# Substitutions in a helical minibinder against an Arthrobacter sigma factor

The surface covered by the binder consisted mostly of loops, with a small contribution from a strand. It belonged to a protein annotated as a sigma factor from an unclassified Arthrobacter, and the sequence used may represent only one domain.

Target sequence: MRTPAPTPTPTANRGKISGTASRTDTGADPTTATLETVFTLSRGIGNATADFSINAPGTISSGSVTAPSGWSCSAKPLDPSGISCTTNSAQPGELTFRLNVTVVNQGVYTLTYGLSGTGIATSTFRYDF

Starting binder, 63 residues with two helices: SPEERRRARRRFRALFAIYLRLFRRFQAAPALSREAIRLLRQLWRVRRRMDYYKERYGFDFDD

Predicted complex (target, then binder):
């Protein structure tokens, strides 16, 4: 059995993340949804960006995004259905974002959410709601 | 063809100009107001038409 390197730098630059999403509101109002996304990081990352978008006529309110401490969120340029959140660094563990979505038509929609940054490969996930 | 692509780009840019005017009105409207919701519907209609050109020709909002 060979002892692995104590600091696998290539793994650090190629770390993986996992992502899950769920809907946390009751669905009583068919034009709104509260969505929660959780990214799980095995290691710290730098200059991270979390992106969120929906494929619906609607908006994700940038003023109502709940993000981890140290993250800043803003609307994507010219896109009311997209939010970008950034931080200089993130610690290992879970990163939880809560999004308030308003859509103008009823239907089944897709949230696309993803994370990129120094030390991980960009990962993108989908959640139908 | 290069000619087809040029005509498509002109149409895309015309749609984008409409989108920008609507988007500025949307930004000025009170959040979740009737005006903002009406503008969101109009923005989505224009965006669906722009998406056709984005998908077929690879144009972007900044093109």
């Amino acid at each position: 059995m060979r002892t692995p390197a104590p600091t696998p730098t290539p793994t650090a630059n190629r770390g993986k993340i996992s992502g899950t999403a769920s809907r946390t509101d009751t669905g009583a109002d068919p034009t709104t949804a509260t969505l929660e996304t959780v990214f799980t990081l095995s290691r710290g990352i730098g200059n991270a960006t979390a992106d969120f978008s929906i494929n619906a006529p609607g908006t994700i309110s940038s003023g109502s995004v709940t993000a981890p401490s140290g993250w800043s969120c803003s609307a994507k340029p010219l896109d009311p259905s997209g939010i970008s959140c950034t931080t200089n660094s993130a610690q290992p563990g879970e990163l939880t974002f809560r999004l308030n979505v308003t859509v103008v038509n009823q239907g089944v929609y897709t949230l696309t959410y993803g994370l990129s940054g120094t030390g991980i490969a960009t990962s993108t996930f989908r959640y139908d709601f | 063809s290069p000619e087809e692509r040029r005509r498509a780009r002109r149409r895309f840019r015309a749609l984008f100009a409409i989108y920008l005017r609507l988007f500025r009105r949307f930004q000025a409207a009170p959040a979740l107001s009737r005006e903002a919701i009406r503008l969101l519907r109009q923005l989505w209609r224009v965006r669906r038409r722009m998406d056709y050109y984005k998908e077929r020709y690879g144009f972007d909002f900044d093109d």

All structures and changes in binding described here were computed, and none was measured. Each mutant was made from the working design, the best found up to that point, and compared with it.

## The faces of the two helices

The starting binder had no reliably modelled position on the target, so its residues had no assignable contacts. The first mutant combined F23L in helix 1 with R47Q in helix 2. Carrying these substitutions, the binder was predicted to attach less firmly. It still lacked a defined placement, leaving no contacts to explain the loss.

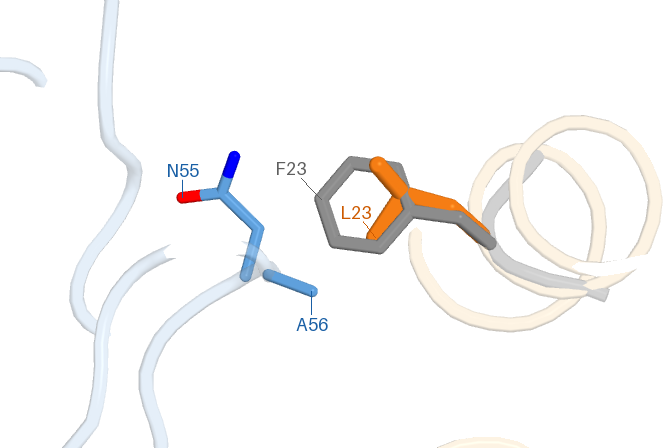
Binder substitution F23L near target N55 and A56, with the old binder laid onto the new pose, the old side chain gray, the new one orange and target residues blue. These views use one predicted model apiece and draw its polar contacts as dashes; the text goes by what most predictions agree on, which may be fewer bonds.

F16H, Y19F and L20I altered helix 1, while I37A shortened a side chain in helix 2. This mutant was dropped, with poorer predicted binding. Its position remained uncertain, and no single substitution could be blamed.

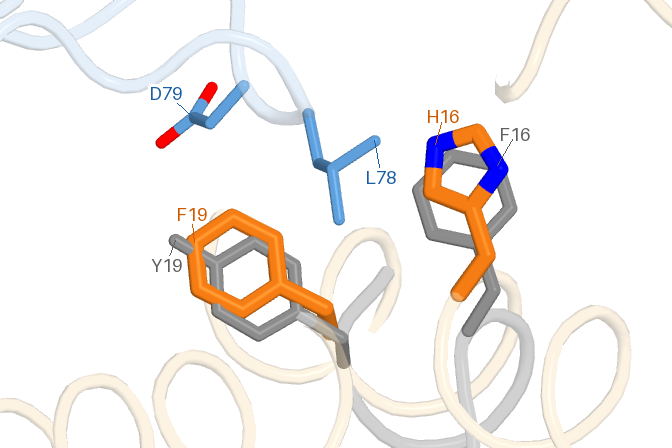
Binder Y19F and F16H near target L78 and D79, with the old binder laid onto the new pose.

L20I was then tested alone, moving the branch of the side chain closer to the backbone. The modelled interface bound less well and remained undefined. Isoleucine suits helices less than leucine does, which may have contributed.

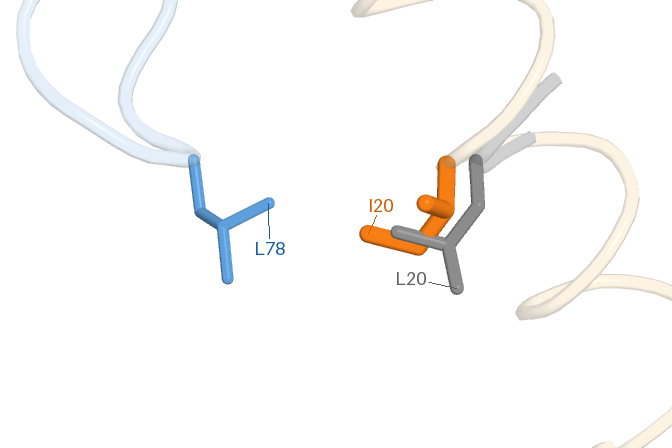
Binder L20I near target L78, with the old binder laid onto the new pose.

F16L and R47M replaced an aromatic ring in helix 1 and a positive charge in helix 2 with nonpolar chains. Against the working design, they were predicted to leave a poorer binder. Again, no dependable arrangement emerged.

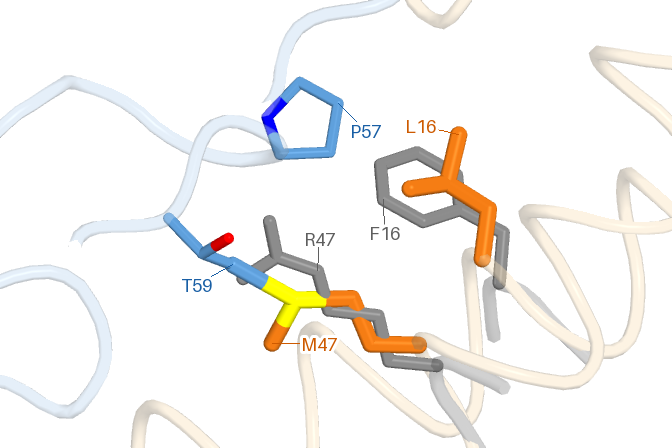
Binder R47M and F16L near target P57 and T59, with the old binder laid onto the new pose.

W44E exchanged a large aromatic group in helix 2 for an acid. With it, the binder was expected to hold the target more weakly. The complex stayed unresolved, and the starting sequence remained the working design.

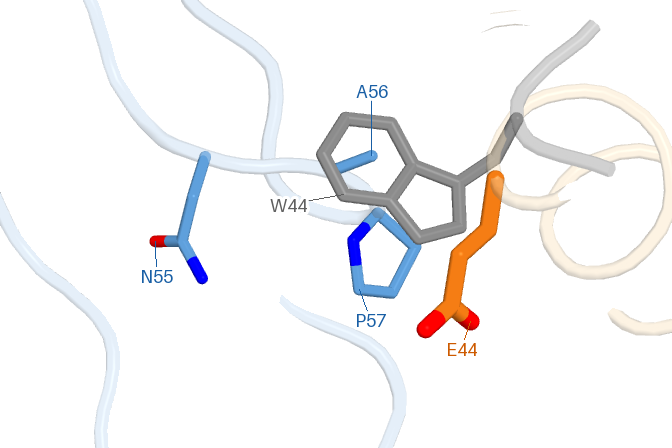
Binder W44E beside target N55, A56 and P57.

The next mutant joined F16E, Y19L and F23Y in helix 1 to R41Y in helix 2. It was predicted to bind better and became the working design, now with a definite placement. Binder L19 rested against target L78, and binder Y23 against L78 and P80. Binder Y41 lay on target P57 and V104 and formed a hydrogen bond with N105, whereas E16 made no consistent contact. Leucine and tyrosine plausibly suited these nonpolar loop residues, although the gain belonged to the four substitutions together.

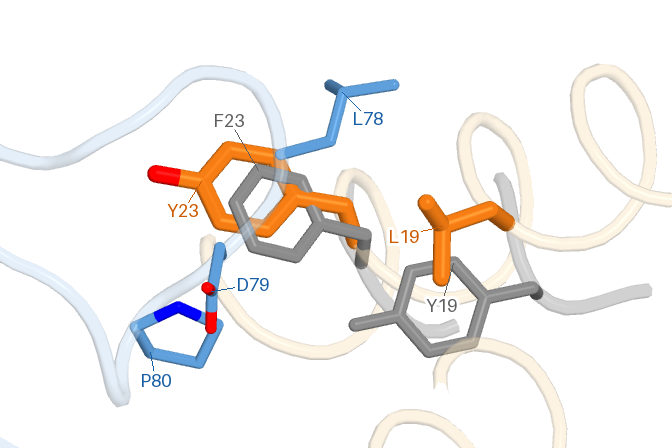
Binder F23Y and Y19L beside target L78, D79 and P80.

## The surroundings of target P80

Y23D, F26M, Y41R and L43Q were introduced together. Binder Y23, F26 and L43 had all met target P80, with Y23 also reaching L78, while Y41 had engaged P57, V104 and N105. The predicted interface bound far worse, and the placement was lost. Putting charged or polar groups against largely nonpolar surfaces was a likely cause.

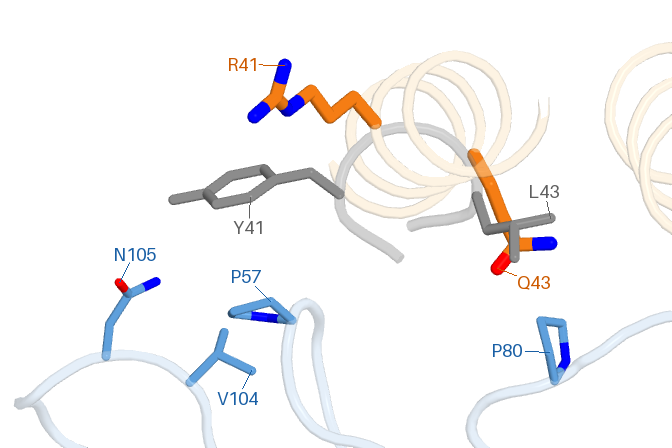
Binder Y41R and L43Q with target P57, P80, V104 and N105.

Another mutant carried Y23R, L40F, R47E and F61K. Binder Y23 had covered target L78 and P80, and L40 had sat among G58, T59, P80 and V104. Binder R47 had formed a salt bridge with target D79 and a hydrogen bond to the L78 backbone, while F61, in a loop, had grazed P77. The result was predicted to be a much poorer binder, with no reliable position. Glutamate at 47 could have repelled target D79, but lost packing at 23 or crowding at 40 was also possible.

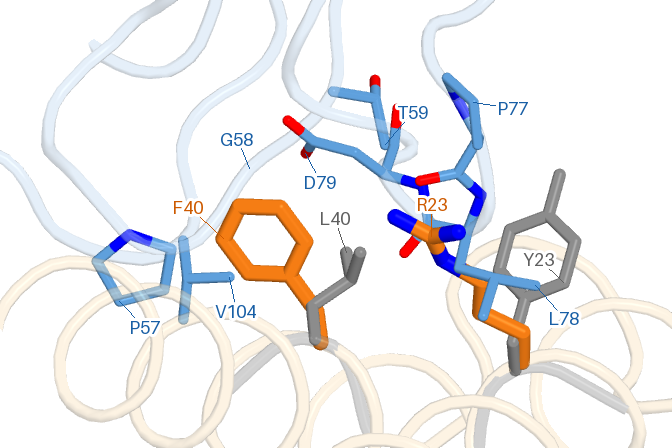
Binder L40F and Y23R near target P57, T59, L78 and V104, with the mutant laid onto the earlier pose.

L20F, Y23R, F26M and L40M changed the binder leucine lying on target L78 and three of the residues around P80. Carrying them, the binder was predicted to attach far less firmly, and its contacts could no longer be assigned. Like the preceding two mutants, it had a charge in place of Y23, which suggested a need for that ring without isolating it.

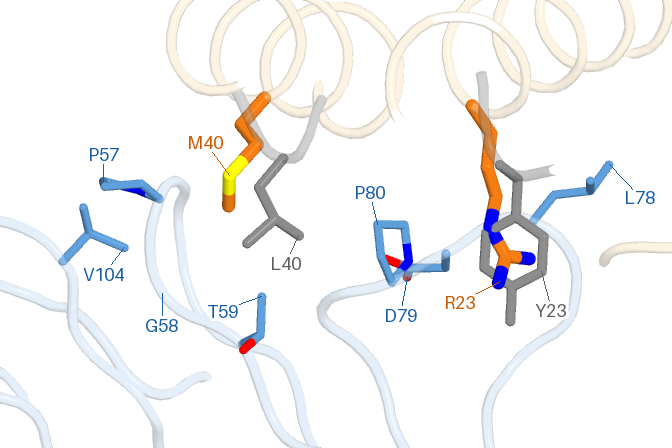
Binder L40M and Y23R with target T59, L78, P80 and V104.

L43F enlarged a single helix 2 residue that had rested on target P80. The mutant was discarded, its predicted binding much weaker and its placement uncertain. Since phenylalanine is also hydrophobic, the difficulty probably lay in fitting a larger, rigid side chain into this space.

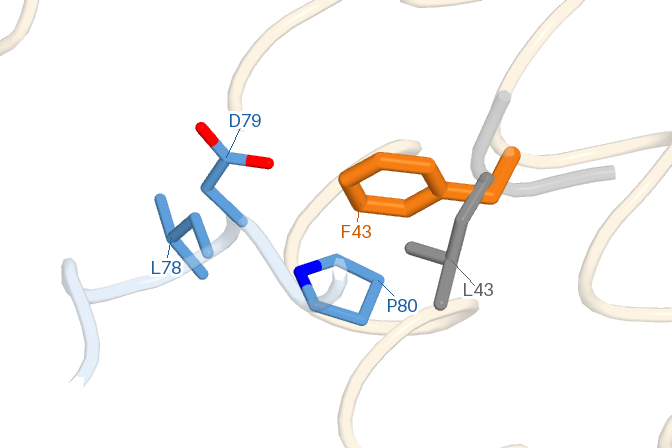
Binder L43F beside target L78, D79 and P80.

F26S removed the helix 1 phenyl ring that had also contacted target P80. The computed interface bound far worse and lost its defined arrangement. A small, polar serine presumably could not supply the nonpolar surface that the proline ring required.

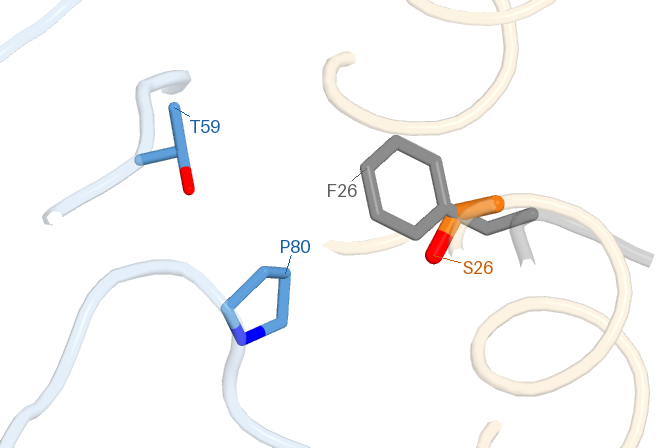
Binder F26S beside target T59 and P80.

## The flanking loops, from target P57 to D79

Y41M and W44Y altered neighbouring turns of helix 2. Binder Y41 had contacted target P57, V104 and N105, while W44 had lain across N55, A56 and P57, hydrogen bonding to N55. The pair was predicted to leave a poorer binder, and no dependable placement survived. Loss of the ring at 41 may have mattered, but the two effects could not be separated.

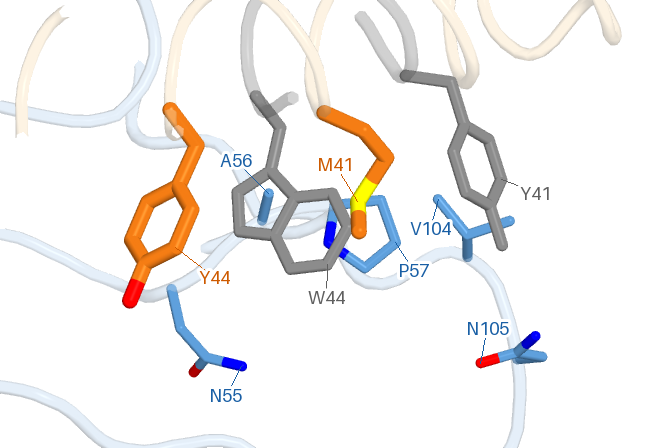
Binder W44Y and Y41M with target N55, A56, P57, V104 and N105.

L20R put a long, charged side chain where the binder's leucine had touched target L78. With this substitution, the binder was predicted to attach more firmly, and it became the working design. R20 still lay against L78, presumably using its hydrocarbon stem while its charge remained in water. It gained no new partner, so the contacts did not explain the improvement.

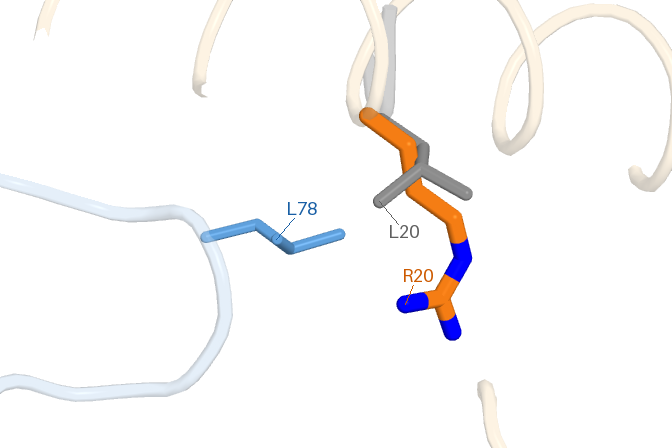
Binder L20R beside target L78.

L32F, L40V, R47S and F61L followed. Binder L32, in a loop, had brushed target T102, and L40 had contacted G58, T59, P80 and V104. Binder R47 now had a hydrogen bond to target S81 alongside its D79 salt bridge, and F61 lay on P77 and L78. This mutant was set aside for weaker predicted binding.

Binder F32 reached target T102 and V104, but V40 shifted to A56, P57 and T59, leaving P80. Binder S47 only skimmed target D79, and L61 retained P77 alone. Elsewhere, binder Y41 gained target A56 and W44 lost P57. Losing the salt bridge and some cover of L78 and P80 probably outweighed the added packing.

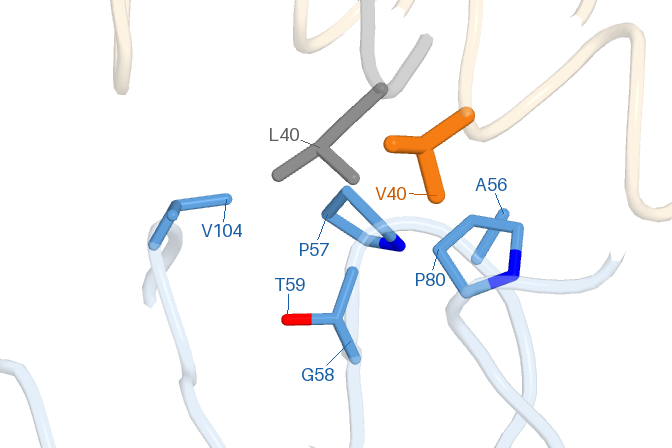
Binder L40V among target A56, P57, G58, T59, P80 and V104.

F26L returned to the binder ring on target P80, this time keeping the position hydrophobic. The interface was predicted to bind less well, although L26 still touched P80. Taken with the larger loss for serine, this suggested that nonpolar bulk preserved the placement and that a flat ring fitted the proline best.

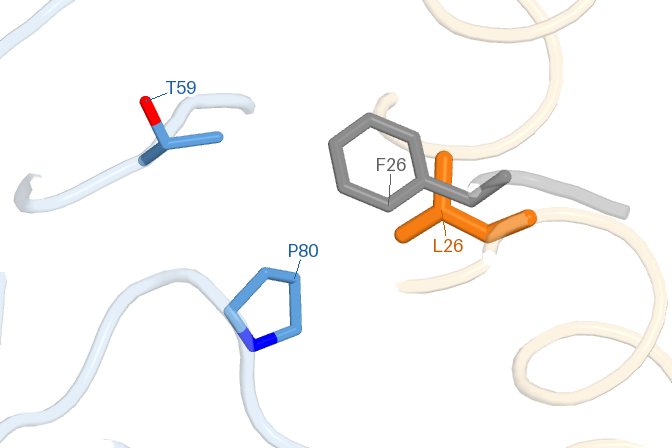
Binder F26L beside target T59 and P80.

R20L, Y23W, F26I and L40T changed the binder residues on target L78 and P80, including the leucine that also reached G58, T59 and V104. Against the working design, they were predicted to give a far poorer binder, whose position became uncertain. Reversing L20R and removing the ring at 26 were both plausible costs, so tryptophan at 23 could not be judged separately.

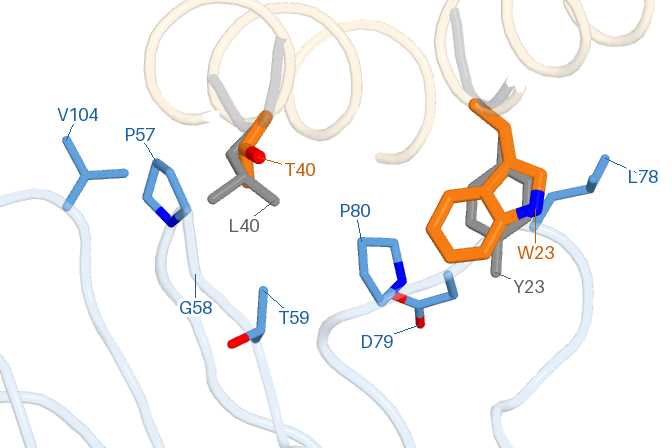
Binder Y23W and L40T near target T59, L78, P80 and V104, with the mutant laid onto the earlier pose.

W44A and R47K both lay in helix 2. Binder W44 had rested on target A56 and P57, and R47 had paired with D79 and hydrogen bonded to S81. Carrying both, the binder was predicted to attach far more firmly, and the mutant was retained.

Binder A44 made only slight contact with target A56, while K47 kept the D79 salt bridge without the bond to S81. Binder I37 and L40 now reached target P57 and Y41 reached A56, although L40 left G58 and V104. Removing tryptophan may have let the helix settle against this loop. Any such benefit depended on the replacement or its context, since mutants with glutamate or tyrosine at 44 had fared worse, and lysine's share remained unknown.

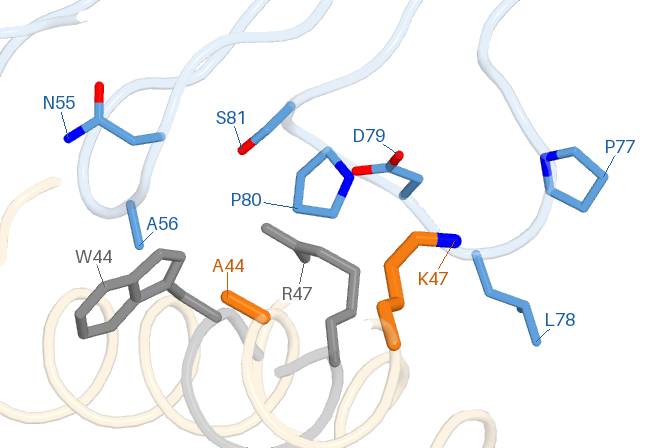
Binder R47K and W44A with target N55, A56, L78, D79, P80 and S81.

## The assembled interface

That mutant was the best overall, with a confidently modelled interface and far better predicted binding than the start. It carried F16E, Y19L, L20R, F23Y, R41Y, W44A and R47K.

Final binder: SPEERRRARRRFRALEAILRRLYRRFQAAPALSREAIRLLYQLARVKRRMDYYKERYGFDFDD

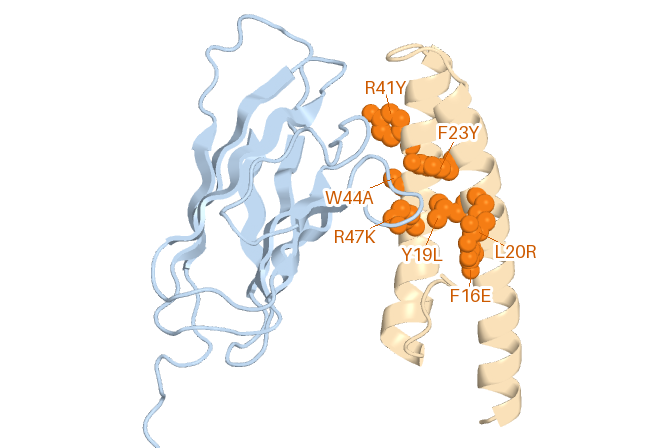
The final complex, with the target pale blue, the binder pale orange and side chains that differ from the start as orange spheres.

The predictions favored close nonpolar cover of target P80 by binder Y23, F26, L40 and L43. Single substitutions supported an aromatic ring at 26 and leucine over phenylalanine at 43. Target L78 was covered by binder L19, R20, Y23 and F61, the last also meeting P77, and arginine was preferred to leucine at 20.

On the other flank, the favored design placed hydrophobic I37 and L40 and aromatic Y41 against target P57, with I37 extending to V104. It paired a small residue at binder position 44 with a lysine at 47 opposite target D79. The clearest changes to avoid were shrinking 26 and enlarging 43. On the weaker evidence of combined substitutions, the predictions also disfavored a charge at 23, replacing L40 or Y41, and losing the positive charge at 47.